# Fitting a nanobody to a leucine rich repeat variant from Demequina

A phenylalanine stood out as the only aromatic residue in the binding site of this target, a leucine rich repeat variant from Demequina. Around it lay a mostly helical surface of small and charged residues.

Target sequence: MLNESRPGAPGPLDPSLSDNDLAQLARSDEAKVRAGAAAHPNTPLTLILKLARDEANSVRAGVARNPRRDIPEEVFRELASDKAPDVVFALIANDAVPDSVIARVMRGKHKDAIGPAKARLAKKGGGMTGLLGALRS

Starting nanobody: QVQLQESGGGLVQPGGSLRLSCAASGSSFGIAAMGWYRQPPGKQREWVATIINVTRKEYADSVKGRFAISRDNAKNTVYLQMNDLKPEDTAVYYCNAYGDFSFSWGQGTQVTVSS

The two are predicted to dock like this:
Amino acid sequence: MLNESRPGAPGPLDPSLSDNDLAQLARSDEAKVRAGAAAHPNTPLTLILKLARDEANSVRAGVARNPRRDIPEEVFRELASDKAPDVVFALIANDAVPDSVIARVMRGKHKDAIGPAKARLAKKGGGMTGLLGALRS
Amino acid sequence: QVQLQESGGGLVQPGGSLRLSCAASGSSFGIAAMGWYRQPPGKQREWVATIINVTRKEYADSVKGRFAISRDNAKNTVYLQMNDLKPEDTAVYYCNAYGDFSFSWGQGTQVTVSS
């Protein structure tokens, strides 16, 4: 199958949703709907804190990917120790997450995440820096 | 759901080169990170290289200086240029990508380096 269009795949939610709309979505029975709310930049912080402890990995990963700069670092530190690798990889993919939290991932239990965490902490500049680093090891 | 399609594996002599490709599709939230892992015969899967966006790259010590990772964002495709191949590089190579609240694995492509 070359065409993988499937109905119902979640995309980013409407950026104009009200606080009440987001609160309703955060209470949905469907984890994918709650995950969208968890990742939404306008979801109220009190809901973000609740969703960070959601039973579903995808919802906690949504919080870990949330672009807000005002999520307390402690929330991300707790997520860095999450049992689900999807949550830990979400932190690595989120520019809003402090480097100190990513360093915590490197000391964590998800061995597949150590390399990607190193890449996240690597100096920008691309291939020349990476090539020189490879030659020096 | 993110779908990954690897290509470019094959049989090559020591000292040779191969270029692996992996195209990602089906993402609703975009692909933030892509990378390569490998599983040598009878051994555990090991990390090879990761690229985050297009600027942050890192490699396992065993491949530094010989392998180069790059990404074409327009095609959501990651590449692994493998030079100076050694018998120790023989493995199934797996593409990996993070998007849509989870990471995904390809089915793997065999690279065999034989003398």

Residues are numbered sequentially along each chain, without an antibody numbering scheme. All structures, and all verdicts on whether binding rose, fell or held, were computed rather than measured.

Initially, the binder's CDR3 covered that phenylalanine, F89, while CDR2 lay along target residues P116 to R120. Each variant was made from the best design so far, the incumbent, and compared with it.

## 1. Position 102

Changing S to K at position 102, in CDR3, made the modelled interaction much weaker. The serine had only grazed target D86, yet the variant could not be placed reliably. So faint a contact did not explain the loss. The starting design was retained.

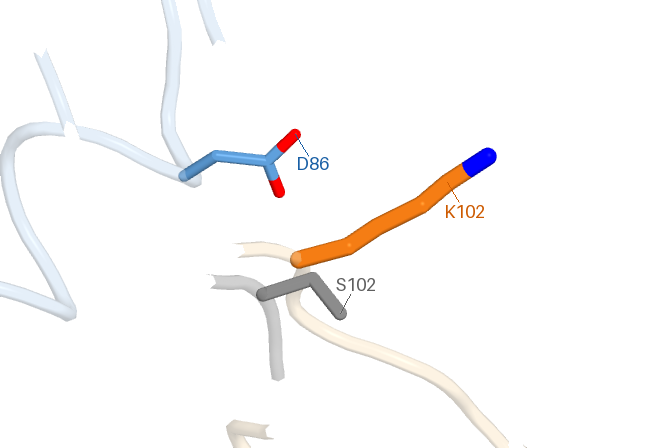
S to K at position 102 near target D86, with the old side chain gray, the new one orange and the target blue. Dashes in these pictures mark polar contacts in a single prediction; the text follows the consensus of the predictions, so the two can differ.

## 2. Positions 29 and 57

A variant combining F to Y at position 29 with K to T at position 57 was predicted to bind more weakly and was dropped. In CDR1, the ring moved from target G11 and P12 to P12 and L13. Position 57, in CDR2, skimmed target A119 and A122 with either side chain. The added ring hydroxyl may have suited the proline-rich loop poorly, but neither mutation was tested alone.

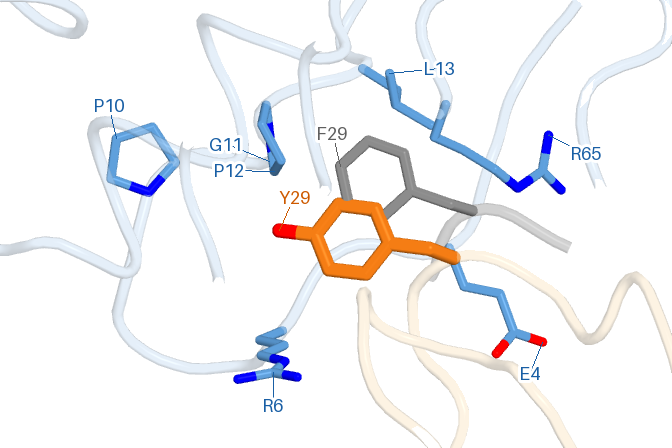
F to Y at position 29, beside target G11, P12 and L13.

## 3. Positions 30 and 98

Together, G to R at position 30 and Y to K at position 98 were predicted to be very harmful. The CDR1 glycine had lacked a stable contact, whereas the CDR3 tyrosine had rested against target R65, F89, A90 and A93. No dependable pose emerged, and the pair was discarded. Replacing a ring with a positive charge near target R65 was a plausible cause, though the new arginine could also have contributed.

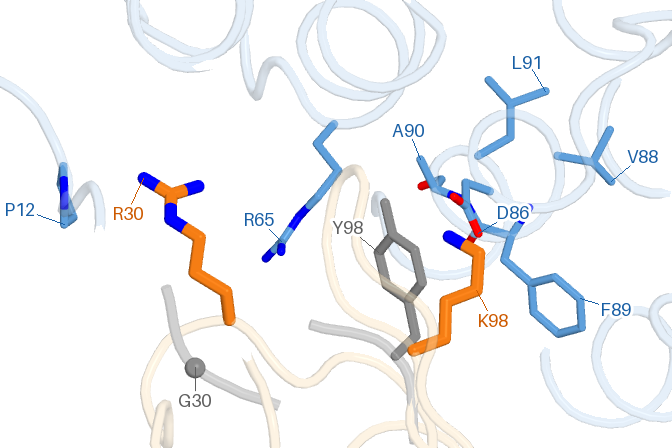
Y to K at position 98 and G to R at position 30, overlaid on the incumbent's pose near target P12, R65 and F89.

## 4. Positions 101 and 102

With F to Y at position 101 and S to Y at position 102, the modelled interaction weakened, and the incumbent stayed. Binder F101 had occupied a patch of small target residues: A35, A39, S58, A61 and G62. Its replacement merely brushed target G11, P12 and R65, binder Y102 found no lasting partner, and the pose shifted. The patch perhaps lacked room for a hydroxyl, although the two mutations' effects could not be separated.

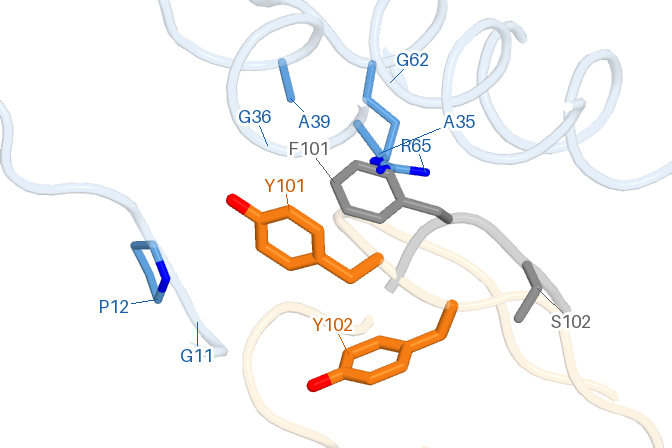
F to Y at position 101 and S to Y at position 102, with target A35, A39, G62 and R65.

## 5. Position 58

Mutating E to G at position 58, in CDR2, strengthened the modelled interaction and gave a new incumbent. The glutamate had pressed against target K118 and A119, while glycine scarcely reached A119. Removing the side chain may have relieved crowding against the helix, or avoided the cost of partly burying a charge.

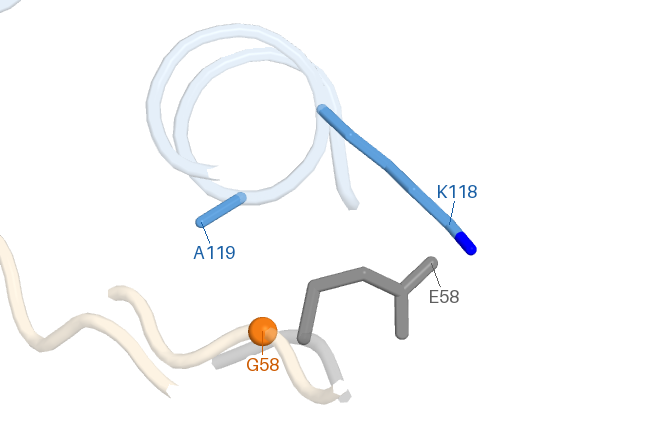
E to G at position 58, facing target K118 and A119.

## 6. Position 58

The variant with G to I at position 58 was predicted to bind far more weakly. Glycine's light touch on target A119 gave way to a complex with no trustworthy pose. This also suggested limited space, since isoleucine branches close to the backbone and cannot bend away as glutamate can. Glycine was kept.

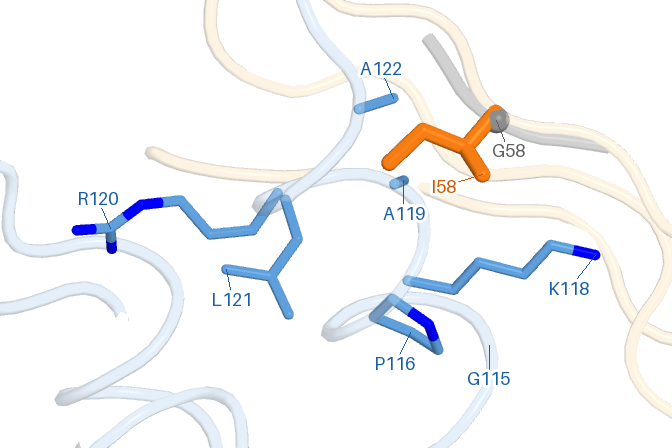
G to I at position 58, overlaid on the incumbent's pose beside target K118, A119 and A122.

## 7. Positions 33 and 56

Pairing A to I at position 33 with R to I at position 56 was predicted to be helpful, and both were carried forward. In CDR1, alanine had made no consistent contact, but isoleucine reached the hydrophobic target residues F89, I92 and A93. In CDR2, arginine had hydrogen-bonded to the backbone of target R120 while holding a like charge close to it. The isoleucine lay against target K123 instead. Better hydrophobic packing, less repulsion or both could have produced the gain.

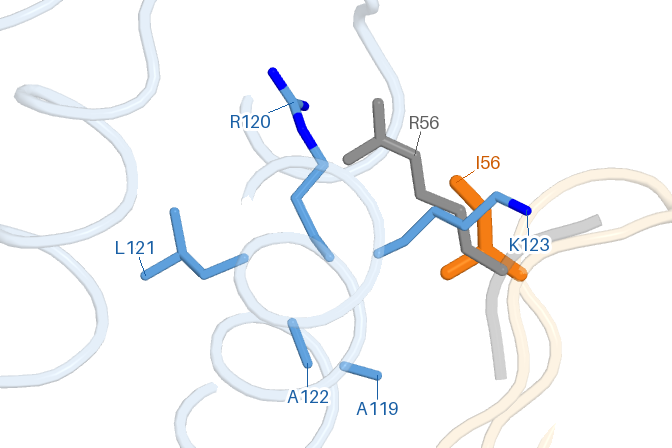
R to I at position 56, near target R120 and K123.

## 8. Position 102

On this incumbent, S to K at position 102 was predicted to be harmless but was not adopted. Both residues only grazed target D86, and binder F29 lost contact with target P10. The contrast with the first variant suggested that this mutation's effect depended on the surrounding design.

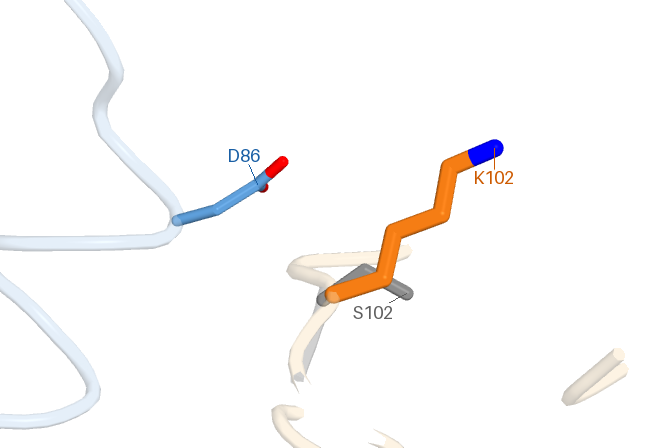
S to K at position 102, beside target D86.

## 9. Position 102

Substituting S to N at position 102 left predicted binding about level, so serine remained. The neutral amide engaged target D86 no more closely than the hydroxyl had, and binder F29 again slipped off target P10.

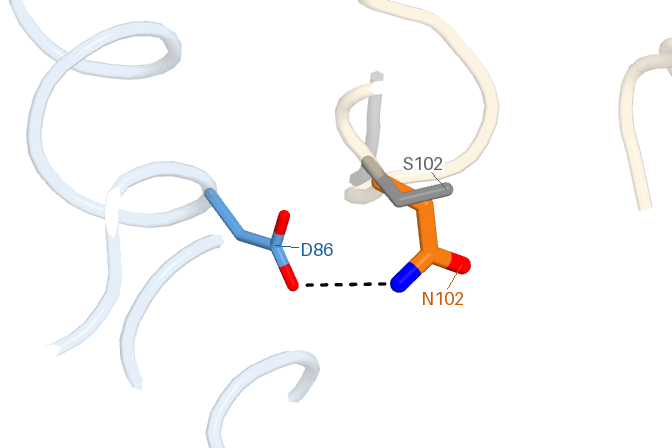
S to N at position 102, beside target D86.

## 10. Position 102

The modelled interaction hardly changed with S to R at position 102. Arginine can pair with aspartate, but here it stayed at the fringe of target D86 and formed no salt bridge. The incumbent stood.

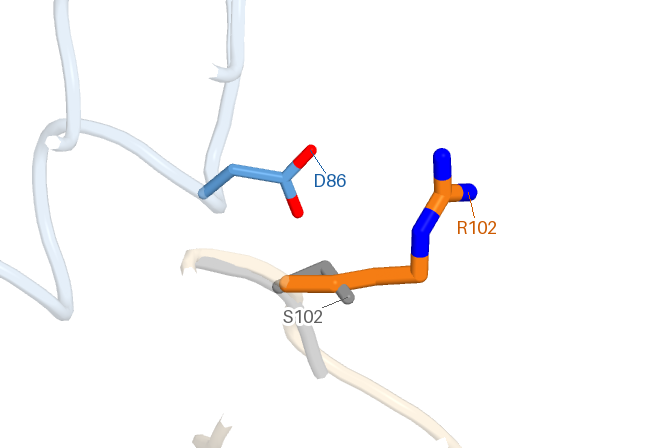
S to R at position 102, beside target D86.

## 11. Position 102

Changing S to M at position 102 was likewise predicted to be neutral and was set aside. Methionine, like serine, barely met target D86. In this background the position had accepted charged, polar and hydrophobic side chains, probably because it lay at the edge of the interface.

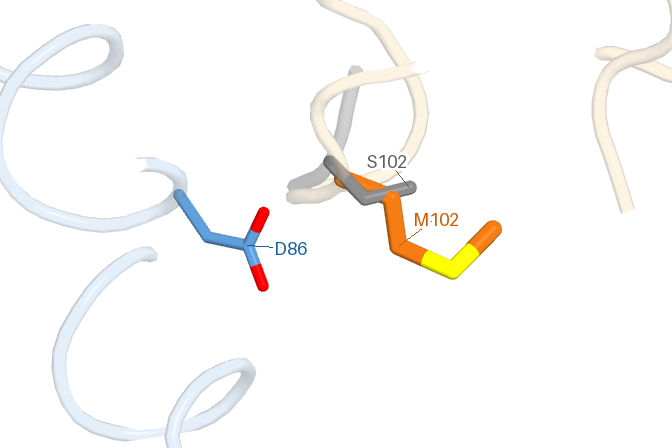
S to M at position 102, beside target D86.

## 12. Position 32

Predicted binding held steady after A to P at position 32, in CDR1. Proline settled against target R65 and A93, which alanine had only skimmed, while binder F29 gained target G36 and binder F103 gained target P85. The extra contacts brought no clear advantage, and alanine stayed.

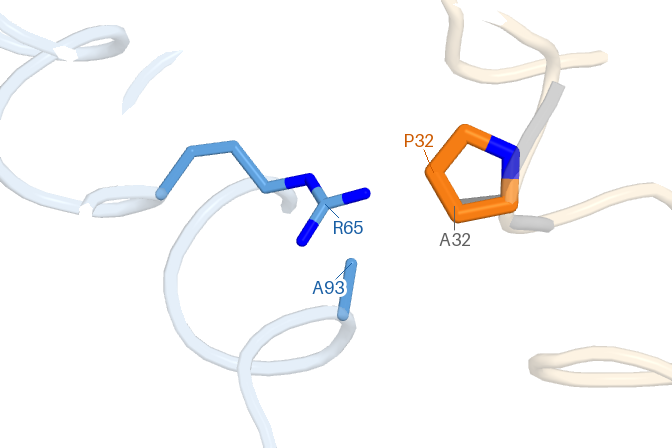
A to P at position 32, with target R65 and A93.

## 13. Position 98

The mutation Y to V at position 98 was predicted to be harmless, leaving the incumbent in place. Tyrosine had contacted target D86, F89 and A90 and hydrogen-bonded to the D86 backbone, whereas valine kept only F89. Binder F29 also left the target's P10 to P12 loop. A new salt bridge and backbone hydrogen bond from binder D100 to target R65 may have offset these losses.

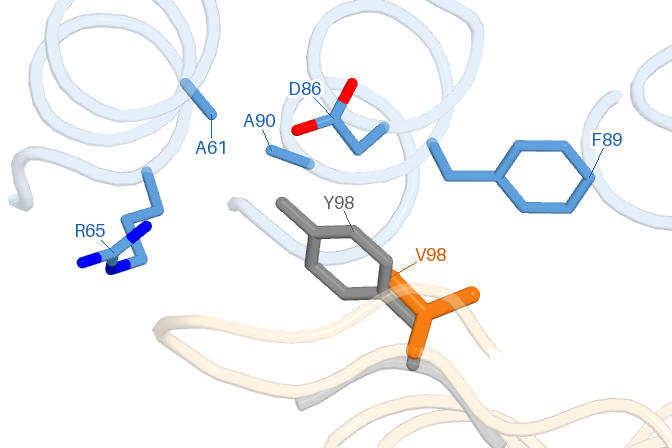
Y to V at position 98, among target R65, D86, F89 and A90.

## 14. Position 52

Changing I to K at position 52, in CDR2, greatly weakened the modelled interaction. Isoleucine had leaned on target R120, and lysine formed a salt bridge with target D95 instead. That ion pair apparently could not repay the lost packing and the cost of a positive charge near target R120. Isoleucine was retained.

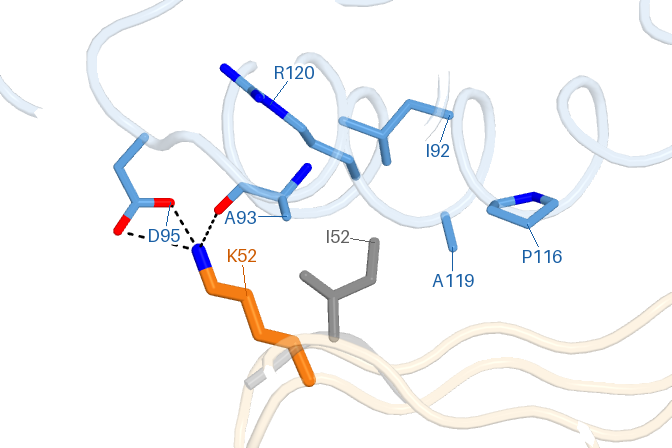
I to K at position 52, near target D95 and R120.

## 15. Position 98

With Y to I at position 98, the variant was predicted to bind about as tightly as the incumbent, which was kept. Isoleucine preserved packing against target D86 and F89 but gave up A90 and the hydrogen bond. As with valine, this suggested that hydrophobic contact with F89 mattered more than the tyrosine's hydrogen bond.

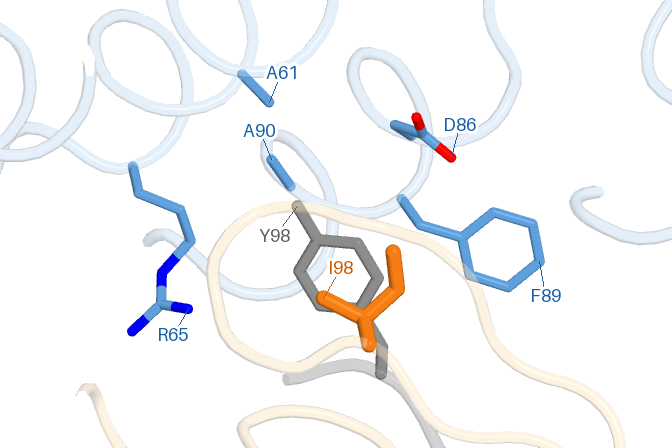
Y to I at position 98, among target D86, F89 and A90.

## 16. Position 103

The variant carrying F to L at position 103, in CDR3, was predicted to bind more tightly and became the incumbent. Both residues lay against target F89 and hydrogen-bonded through their backbone to target D86. The smaller leucine may have fitted more comfortably, but the unchanged contacts left the gain unexplained.

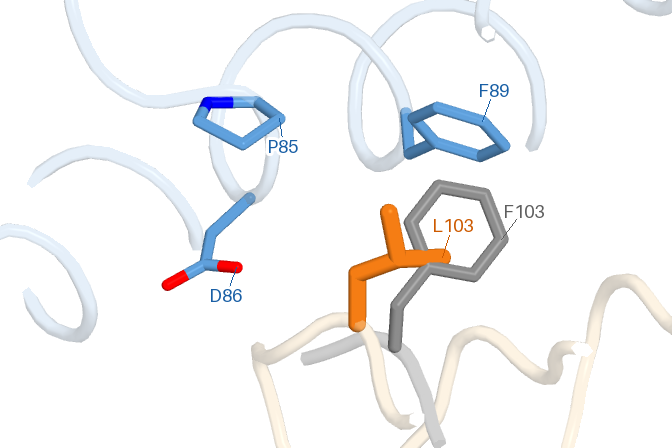
F to L at position 103, beside target P85, D86 and F89.

## What the target wanted from a binder

Best design overall: QVQLQESGGGLVQPGGSLRLSCAASGSSFGIAIMGWYRQPPGKQREWVATIINVTIKGYADSVKGRFAISRDNAKNTVYLQMNDLKPEDTAVYYCNAYGDFSLSWGQGTQVTVSS

This nanobody carried A to I at position 33, R to I at position 56, E to G at position 58 and F to L at position 103. It was predicted to bind far more tightly than the starting design, and its interface was modelled with confidence.

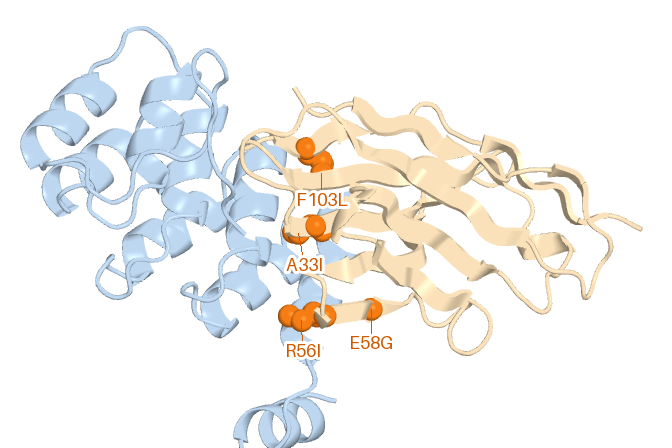
The final complex, with the target pale blue, the binder pale orange and the side chains that differ from the start as orange spheres.

The predictions favored hydrophobic side chains around target F89, supplied by binder I33, L103 and position 98, where tyrosine, valine and isoleucine served about equally. They also favored keeping phenylalanine at binder position 101, on the patch of small residues, and at 29, on the proline-rich loop, although tyrosine was tried at each only alongside another mutation.

In CDR2, the preferred arrangement was isoleucine at positions 52 and 56, against target R120 and K123, with glycine at 58. The unmutated framework completed the interface, with binder Y37, R45 and W105 around target D112, and binder W47 on target G115 and P116.

The predictions argued against isoleucine at binder position 58, lysine at 52 and, less certainly, lysine at 98. No substitution tried at position 102 improved predicted binding, even with an acidic target residue nearby.